# Design review: an antibody Fv against tail assembly protein

Target, tail assembly protein: MTDNNQLIVIQQDMRALHYCSRGVREWFRLHELDYGKFLQEGIPAETLLATGDAMAQAVVEVARGRIK

Starting Fv, numbered sequentially along each chain (H: heavy, L: light; target residues carry no prefix): VH: QVQLLESGGKLVKPGGSLRLSCAASGFNSDDDDMIWIRQAPGKGLEWISYIDPIGSLKIYADSLMGRFTISRDNAKNSLYLQMNSLRTEDTAVYYCARANPTVKKEGKVIIVIDHWGQGTLVTVSS VL: DIVMTQSPLSLPVTPGEPASISCRSSQSVPDLFGFTFLEWYLQKPGQSPQLLIYLVSNRASGVPDRFSGSGSGTDFTLKISRVEAEDAGVYYCMQIREDKYTFGGGTKVEIK

A model of the two together, with the target as the first chain:
Amino acid sequence: MTDNNQLIVIQQDMRALHYCSRGVREWFRLHELDYGKFLQEGIPAETLLATGDAMAQAVVEVARGRIK
Amino acid sequence: QVQLLESGGKLVKPGGSLRLSCAASGFNSDDDDMIWIRQAPGKGLEWISYIDPIGSLKIYADSLMGRFTISRDNAKNSLYLQMNSLRTEDTAVYYCARANPTVKKEGKVIIVIDHWGQGTLVTVSS
Amino acid sequence: DIVMTQSPLSLPVTPGEPASISCRSSQSVPDLFGFTFLEWYLQKPGQSPQLLIYLVSNRASGVPDRFSGSGSGTDFTLKISRVEAEDAGVYYCMQIREDKYTFGGGTKVEIK
Repeated sequence: MTDNNQLIVIQQDMRALHYCSRGVREWFRLHELDYGKFLQEGIPAETLLATGDAMAQAVVEVARGRIK
Repeated sequence: QVQLLESGGKLVKPGGSLRLSCAASGFNSDDDDMIWIRQAPGKGLEWISYIDPIGSLKIYADSLMGRFTISRDNAKNSLYLQMNSLRTEDTAVYYCARANPTVKKEGKVIIVIDHWGQGTLVTVSS
Repeated sequence: DIVMTQSPLSLPVTPGEPASISCRSSQSVPDLFGFTFLEWYLQKPGQSPQLLIYLVSNRASGVPDRFSGSGSGTDFTLKISRVEAEDAGVYYCMQIREDKYTFGGGTKVEIK
């Protein structure tokens, strides 16, 4: 649980949606996002949402449910 | 020069265990997905297992029923396959392979299986 | 439980003639991101496999333009417009879905 208003999306959130990691990795490249850093540290939900992509919103919703 | 070299293949009895190693050289393997693939004598290719660059995601072929474990040691540029409860149908040449970005003319980075080792033979026979 | 079915199993071809290899998936190949991770590999005698085609129709670096891939959904084709002696070997299709890799059974191309 974070109390500083920062939501971090992690690999577990992608797996909950059954996203193929190779597809996620290519999607990161298409949106100029750092997949290696994502694996190590996760990625801010704000950064994913800035892509405007429906798949990003879906995984952010999973992350919100994980931490409430 | 990029090289993948498998080792540890030998004759083992059914029910036995064996650990295969794959030594990587000529590149830093900790950015790459790594894969084990096998080929039984005279047969086709069969995927065994996948591991992501940091080992946070490990996936196995369903047919293995939890008998094999993939791991990596990035400090040693090495990939491993622990094989337990071996059966005669596990007899095969085992390849390690990397799934590495390949830059294309359009500037896109595409992840493909770009390098395969030469393979190591595992024979499971009584 | 994905099955990749290749046909034919064996394909004798006269040099200079076209060849066509079929690959059928038991399930639709495109993933939730819209990527169709369908690839073709060639294993020449005594060698490890090598990549020919990725994402259905893109040739890998160094692959001659006589090789082309096509298809969608569950049905995919590799074509060789004019077969050469060096094209002999076993061709495999492969798909990636939910990080599981599935190879077809292979098609042996023999040069007559």

Every structure and every verdict on binding here comes from prediction, and none from measurement.

## Mutant 1

H:p.Tyr50His + L:p.Phe33Ser replaces a tyrosine hydrogen-bonded to Ser21 and a phenylalanine nestled among Tyr19, Gly23, Val24, Trp27 and Met55. Predicted binding is lower than for the starting design, which remains the reference. The mutant has no reliable pose, but serine probably leaves the hydrophobic patch uncovered. Either replacement could contribute.

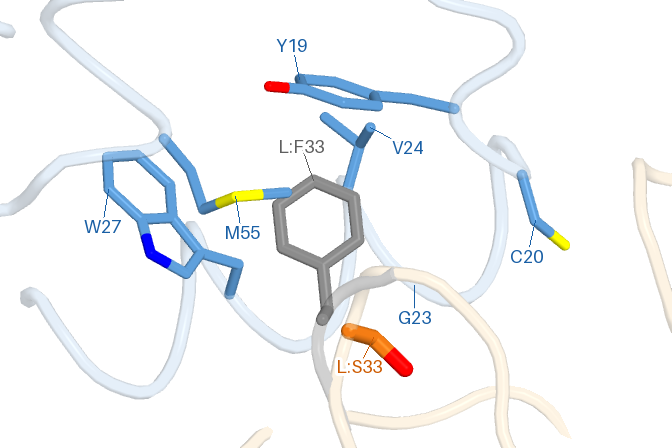
L:p.Phe33Ser is overlaid on the reference pose, with the old side chain gray, the new one orange, and target residues including Tyr19, Trp27 and Met55 blue. The close-ups each come from a single predicted structure, whose polar contacts are dashed; the text counts only contacts that most of the models share.

## Mutant 2

H:p.Ile54Trp + L:p.Phe35His changes an isoleucine touching Leu39 and a phenylalanine lying against Gly23, Glu26 and Leu30. Of reference and mutant, neither is predicted to bind better, so the reference stays. H:Trp54 reaches Arg25, Tyr35, Gly36 and Leu39, while L:His35 hydrogen-bonds to Glu26 but leaves Gly23 and Leu30. Neighboring contacts also shift, and gains may offset losses.

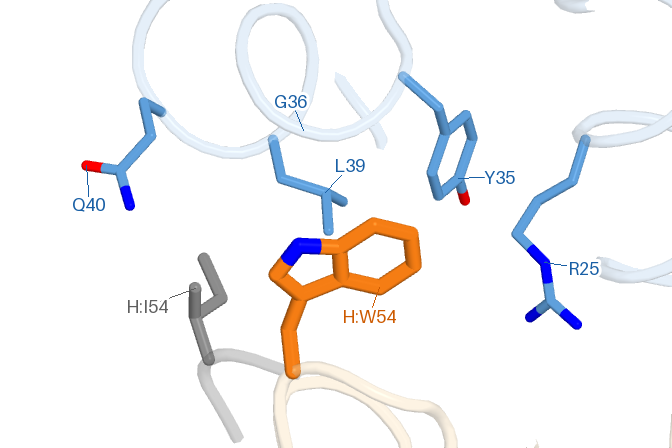
H:p.Ile54Trp is shown with target Arg25, Tyr35, Gly36, Leu39 and Gln40.

## Mutant 3

H:p.Asp52Ser + H:p.Val109Gln alters an aspartate grazing Gln11 and Leu39 and a valine resting on Arg29. Set against the reference, the mutant is predicted to be inferior. Its placement is uncertain; glutamine may suit the aliphatic stem of Arg29 less well than valine, though the two effects cannot be separated.

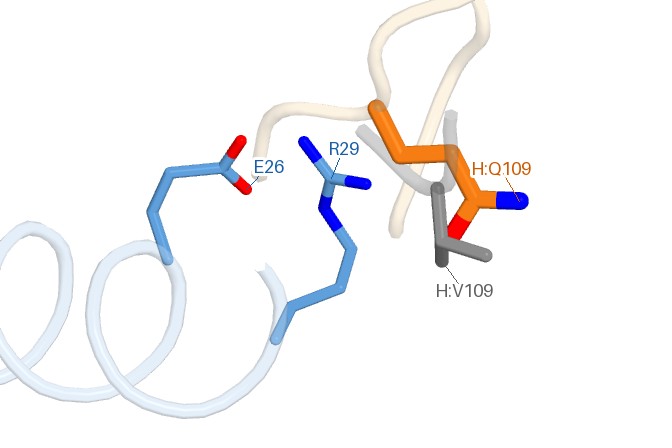
H:p.Val109Gln is shown with target Glu26 and Arg29.

## Mutant 4

L:p.Ile96Glu puts an acid where isoleucine leans on Arg22. Predicted binding is steady, and the replacement is not kept. L:Glu96 retains the packing and adds a salt bridge to Arg22, but H:Ile111 loses its backbone hydrogen bond to that arginine and L:Phe35 leaves Gly23. Those losses, or the cost of desolvating the acid, may cancel the gain.

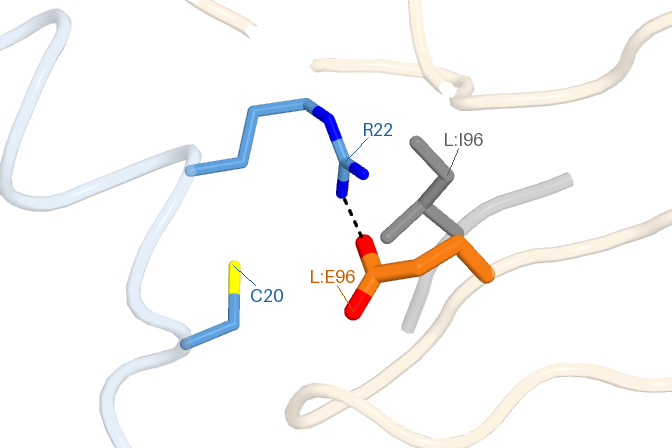
L:p.Ile96Glu is shown with target Cys20 and Arg22.

## Mutant 5

H:p.Asp33Asn + L:p.Glu39Tyr replaces acids that form salt bridges with Arg25 and Arg22, respectively. Of the two designs, the better predicted binder is the reference. No dependable pose emerges, plausibly because each arginine loses a countercharge.

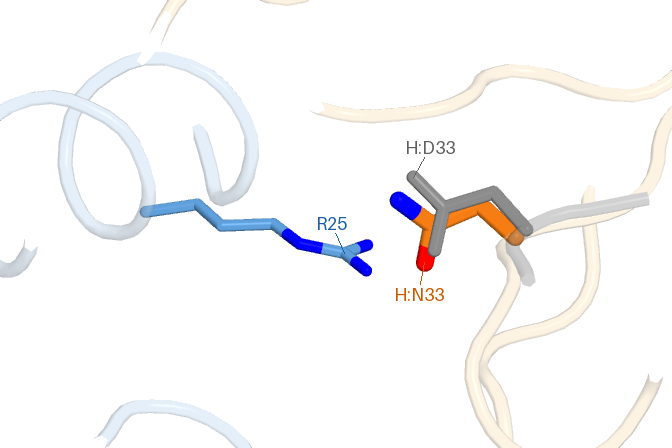
H:p.Asp33Asn is overlaid on the reference pose beside target Arg25.

## Mutant 6

L:p.Phe37His + L:p.Asp99Asn changes a ring against Arg22 and Gly23, and an aspartate that pairs with Arg15, touches Cys20 and hydrogen-bonds to the side chain and backbone of Ser21. Against the reference, modelled binding is inferior. The new contacts are unresolved, but asparagine cannot form the salt bridge, and histidine may pack less well.

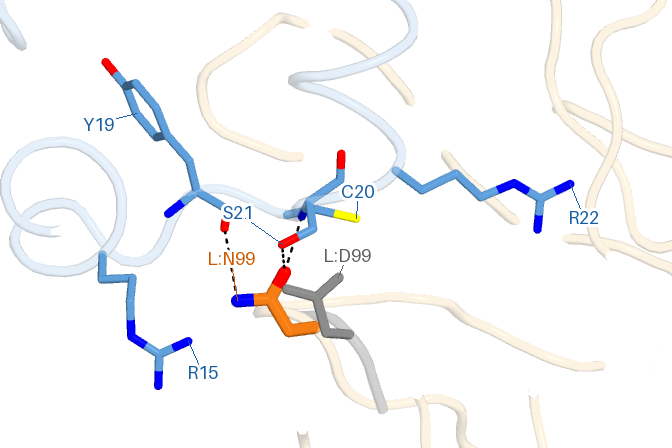
L:p.Asp99Asn is shown with target residues including Arg15, Cys20 and Ser21.

## Mutant 7

H:p.Ile111Met + L:p.Asp99Phe changes the same aspartate, along with an isoleucine that touches Arg25 and makes a backbone hydrogen bond to Arg22. For this pair, predicted binding is lower. No trustworthy pose results. Phenylalanine cannot supply the polar bonds to Arg15 and Ser21, a likely cause, while methionine's share is unknown.

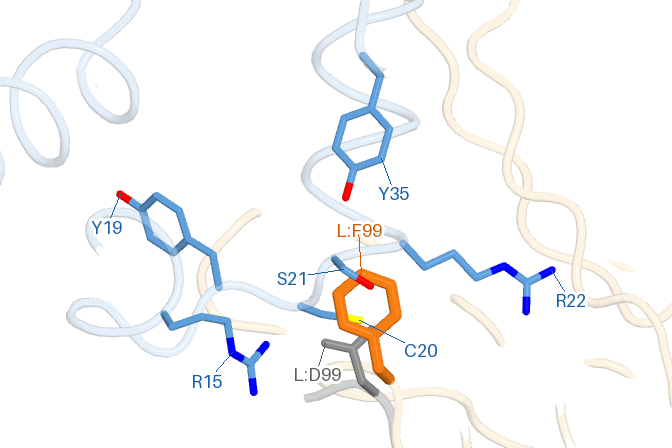
L:p.Asp99Phe is overlaid on the reference pose near target Arg15, Ser21 and their neighbors.

## Mutant 8

H:p.Asp31Met + L:p.Glu39Leu replaces an aspartate with a backbone hydrogen bond to Arg25 and the glutamate paired with Arg22. Between reference and mutant, the prediction favors the reference. The mutant cannot be placed reliably. A backbone bond can survive a side-chain change, so the missing L:Glu39 charge is the likelier, though unproven, cause.

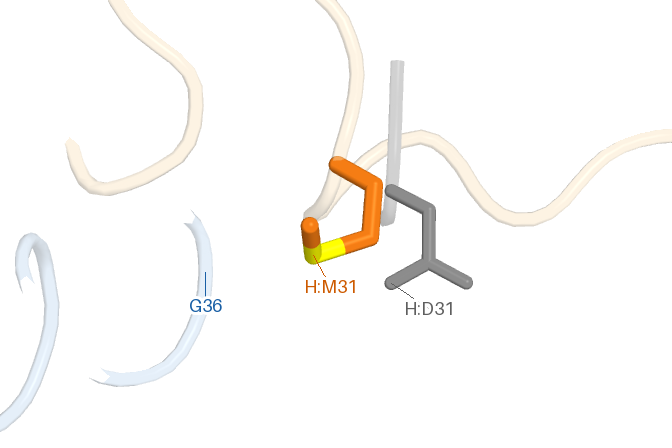
H:p.Asp31Met is shown with target Gly36.

## Mutant 9

H:p.Asp33Ser + L:p.Phe33Tyr alters the acid paired with Arg25 and the ring in the patch around Trp27. Compared with the reference, computed binding is inferior, and the pose is unsettled. Losing the salt bridge, burying a hydroxyl among nonpolar groups, or both could explain it.

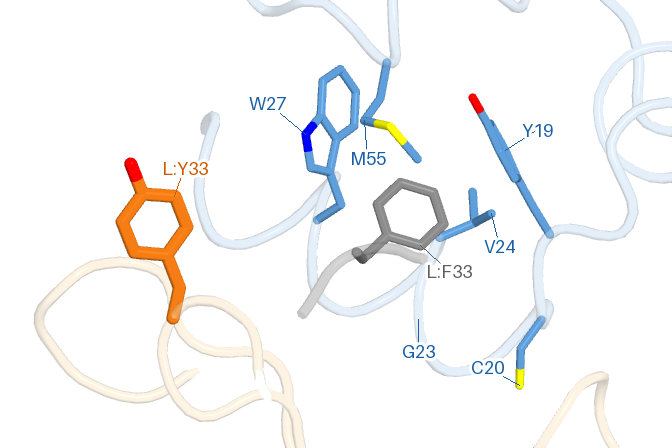
L:p.Phe33Tyr is overlaid on the reference pose near target Tyr19, Val24, Trp27 and Met55.

## Mutant 10

H:p.Ile111Asp + L:p.Leu32Asn replaces the isoleucine contacting Arg22 and Arg25 and a leucine against Tyr19. Predicted binding is higher, and this mutant becomes the reference. H:Asp111 keeps the backbone bond and adds salt bridges to Arg25 and Arg29, while L:Asn32 touches Tyr19 and Met55. An acid amid clustered arginines is an appealing explanation, but neither replacement is tested alone.

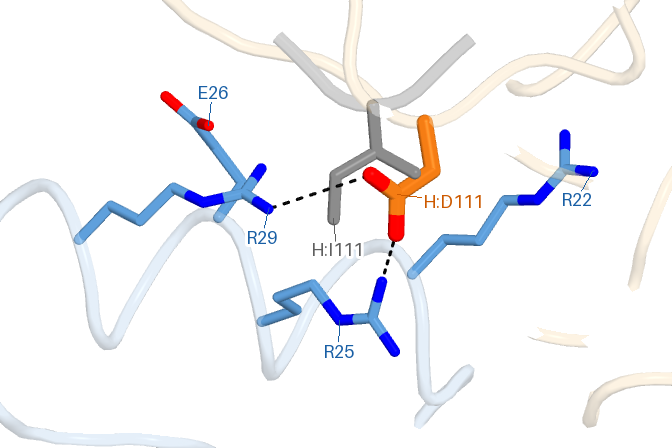
H:p.Ile111Asp is shown with target Arg22, Arg25, Glu26 and Arg29.

## Mutant 11

H:p.Ala99Trp + L:p.Glu98Asp changes an alanine just reaching Arg22 and a glutamate skimming Arg15, His18 and Cys20. Of the two designs, the better predicted binder is the mutant, now the reference. H:Trp99 lies against Arg22, while L:Asp98 remains marginal in this model. Aromatic rings suit arginine's flat, charged head, which may explain the gain, although the shorter acid could also contribute.

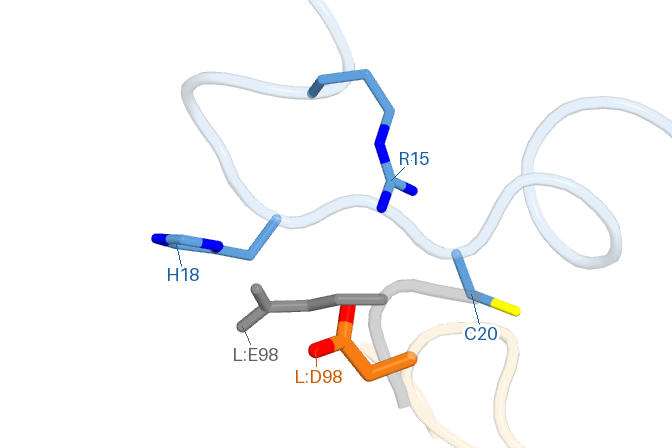
L:p.Glu98Asp is shown with target Arg15, His18 and Cys20.

## Mutant 12

H:p.Asp52Asn + H:p.Asp114Glu replaces one aspartate now hydrogen-bonded to Gln11 and another with no consistent target contact. Set against the reference, the mutant is predicted to be superior and takes its place. H:Asn52 only brushes Gln11 and Leu39, and H:Glu114 finds no steady partner. H:Leu57 gains contact with Gln11 as H:Tyr50 loses its bond to Ser21. These contacts do not explain the improvement.

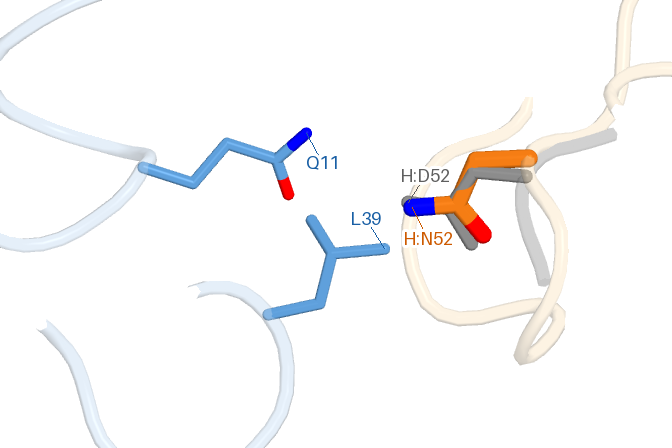
H:p.Asp52Asn is shown with target Gln11 and Leu39.

## Mutant 13

L:p.Asp99Arg reverses the charge of the residue holding Arg15 and Ser21. For this replacement, predicted binding is far lower, with no credible pose. A long cation probably repels Arg15 and cannot reproduce the hydrogen bonds to Ser21. Here the effect belongs to one position.

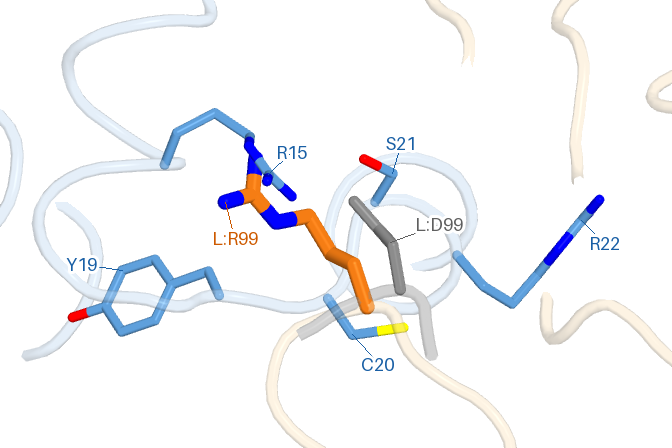
L:p.Asp99Arg is overlaid on the reference pose near target Arg15, Ser21 and Arg22.

## Mutant 14

L:p.Asp98Ile + L:p.Asp99Gln replaces adjacent acids, both now salt-bridged to Arg15. Of the two designs, the reference is by far the better predicted binder. The mutant's contacts are uncertain, but depriving Arg15 of both partners is a likely reason.

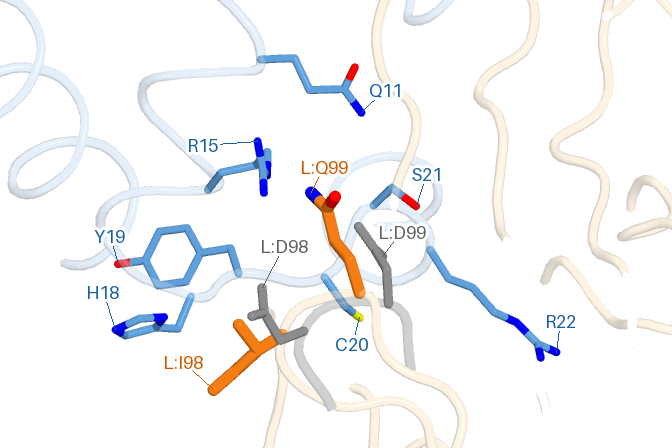
L:p.Asp98Ile + L:p.Asp99Gln is shown with target residues including Arg15, His18 and Ser21.

## Mutant 15

H:p.Asp111Tyr + L:p.Asp99Thr changes the acid now bridging Arg22, Arg25 and Arg29 and the one engaging Arg15 and Ser21. Against the reference, modelled binding is far inferior. The Fv sits differently, with H:Tyr111 on His18, Tyr19 and Cys20, and L:Thr99 on Arg15 and Ala16. This suggests that one or both acids fix its orientation.

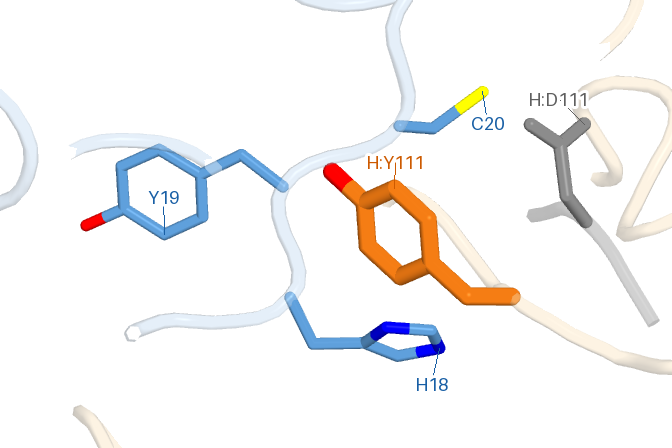
H:p.Asp111Tyr is shown with target His18, Tyr19 and Cys20, the reference overlaid on the mutant's pose.

## Mutant 16

H:p.Leu57Asp + L:p.Ile96Asp replaces a leucine against Gln11 and Arg15 and an isoleucine now just grazing Cys20. Predicted binding is steady, so the reference stays. H:Asp57 hydrogen-bonds to Gln11 and pairs with Arg15. Arg22 gains salt bridges to L:Asp96 and L:Glu39 but loses those to H:Asp33 and H:Asp111. The added acids may largely compete for arginines that already have partners.

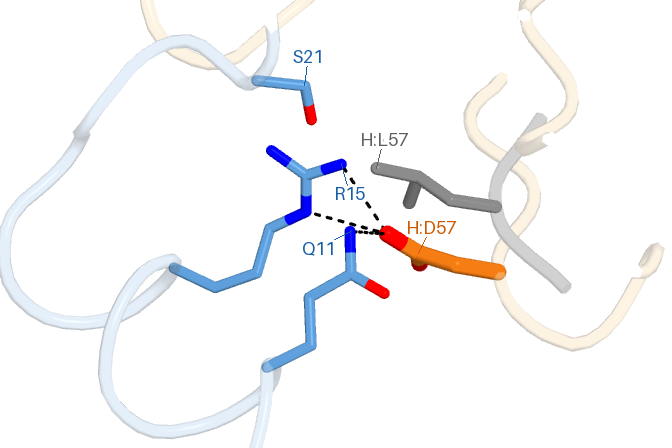
H:p.Leu57Asp is shown with target Gln11, Arg15 and Ser21.

## Mutant 17

H:p.Ile113Leu alters a CDR-H3 residue with no lasting target contact. Between reference and mutant, the prediction favors the mutant, which is carried forward. Leucine makes no steady contact either, so the interface offers no explanation; an effect on loop shape is possible.

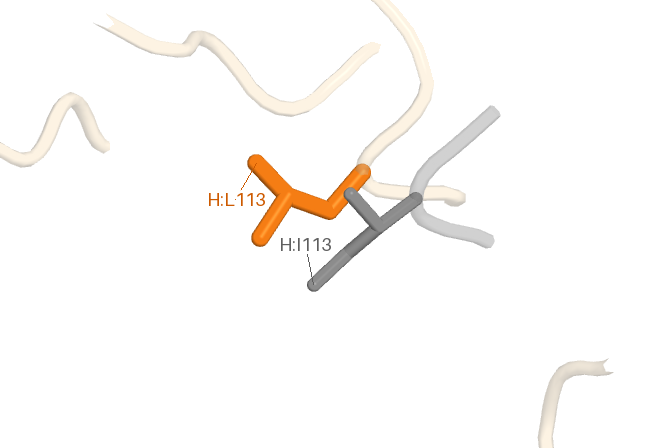
H:p.Ile113Leu is shown with no target residue near enough to draw.

## Mutant 18

L:p.Phe37Met + L:p.Asp99Gln replaces the ring against Arg22 and Gly23 and the acid bonded to Arg15 and Ser21. Compared with the reference, computed binding is far inferior. In an altered pose, L:Met37 meets Ala16 and L:Gln99 meets Gln12. Loss of the aspartate as a cause fits the earlier mutants, though the ring may matter too.

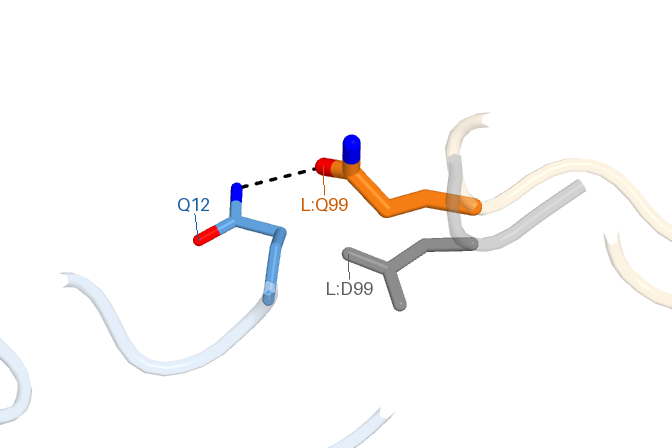
L:p.Asp99Gln is shown with target Gln12, the reference overlaid on the mutant's pose.

## The resulting design

The best design is mutant 17: VH: QVQLLESGGKLVKPGGSLRLSCAASGFNSDDDDMIWIRQAPGKGLEWISYINPIGSLKIYADSLMGRFTISRDNAKNSLYLQMNSLRTEDTAVYYCARWNPTVKKEGKVIDVLEHWGQGTLVTVSS VL: DIVMTQSPLSLPVTPGEPASISCRSSQSVPDNFGFTFLEWYLQKPGQSPQLLIYLVSNRASGVPDRFSGSGSGTDFTLKISRVEAEDAGVYYCMQIRDDKYTFGGGTKVEIK

It carries H:p.Asp52Asn + H:p.Ala99Trp + H:p.Ile111Asp + H:p.Ile113Leu + H:p.Asp114Glu + L:p.Leu32Asn + L:p.Glu98Asp. Its interface is confidently modelled, and its predicted binding is far better than the starting design's.

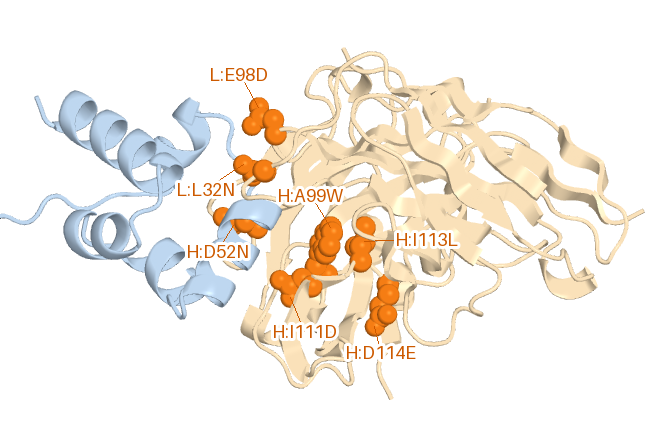
The whole final complex shows the target in pale blue, the Fv in pale orange and side chains differing from the start as orange spheres.

## What the target wants

The predictions favor short acids facing the target's arginines. The evidence is strongest for L:Asp99, which engages Arg15 and Ser21: every mutant replacing it fares worse, although only arginine is tested alone. In the final model, L:Asp98 also holds Arg15 and His18. H:Asp111 bridges Arg22, Arg25 and Arg29 despite the nearby like charge of Glu26, while H:Asp32 pairs with Arg22 and Arg25, and H:Asp33 with Arg22.

Aromatic packing surrounds these charges. L:Phe33 covers the patch of Tyr19, Val24, Trp27 and Met55, L:Phe35 reaches Leu30, and L:Phe37 and H:Trp99 lie against Arg22. In CDR-H2, H:Asn52 hydrogen-bonds to Gln11, and nonpolar H:Pro53 and H:Ile54 meet Leu39. Positions without direct contact, such as H:Leu113, can also improve predicted binding.

The predictions argue most clearly against a positive charge in place of L:Asp99. On the weaker evidence of paired replacements, they also discourage neutralizing L:Asp99, H:Asp33, H:Asp111 or L:Glu39, and making L:Phe33 more polar. Extra acids in place of L:Ile96 or H:Leu57 bring no predicted gain, so the favored binder pairs each arginine well and keeps its aromatic contacts, without simply accumulating negative charge.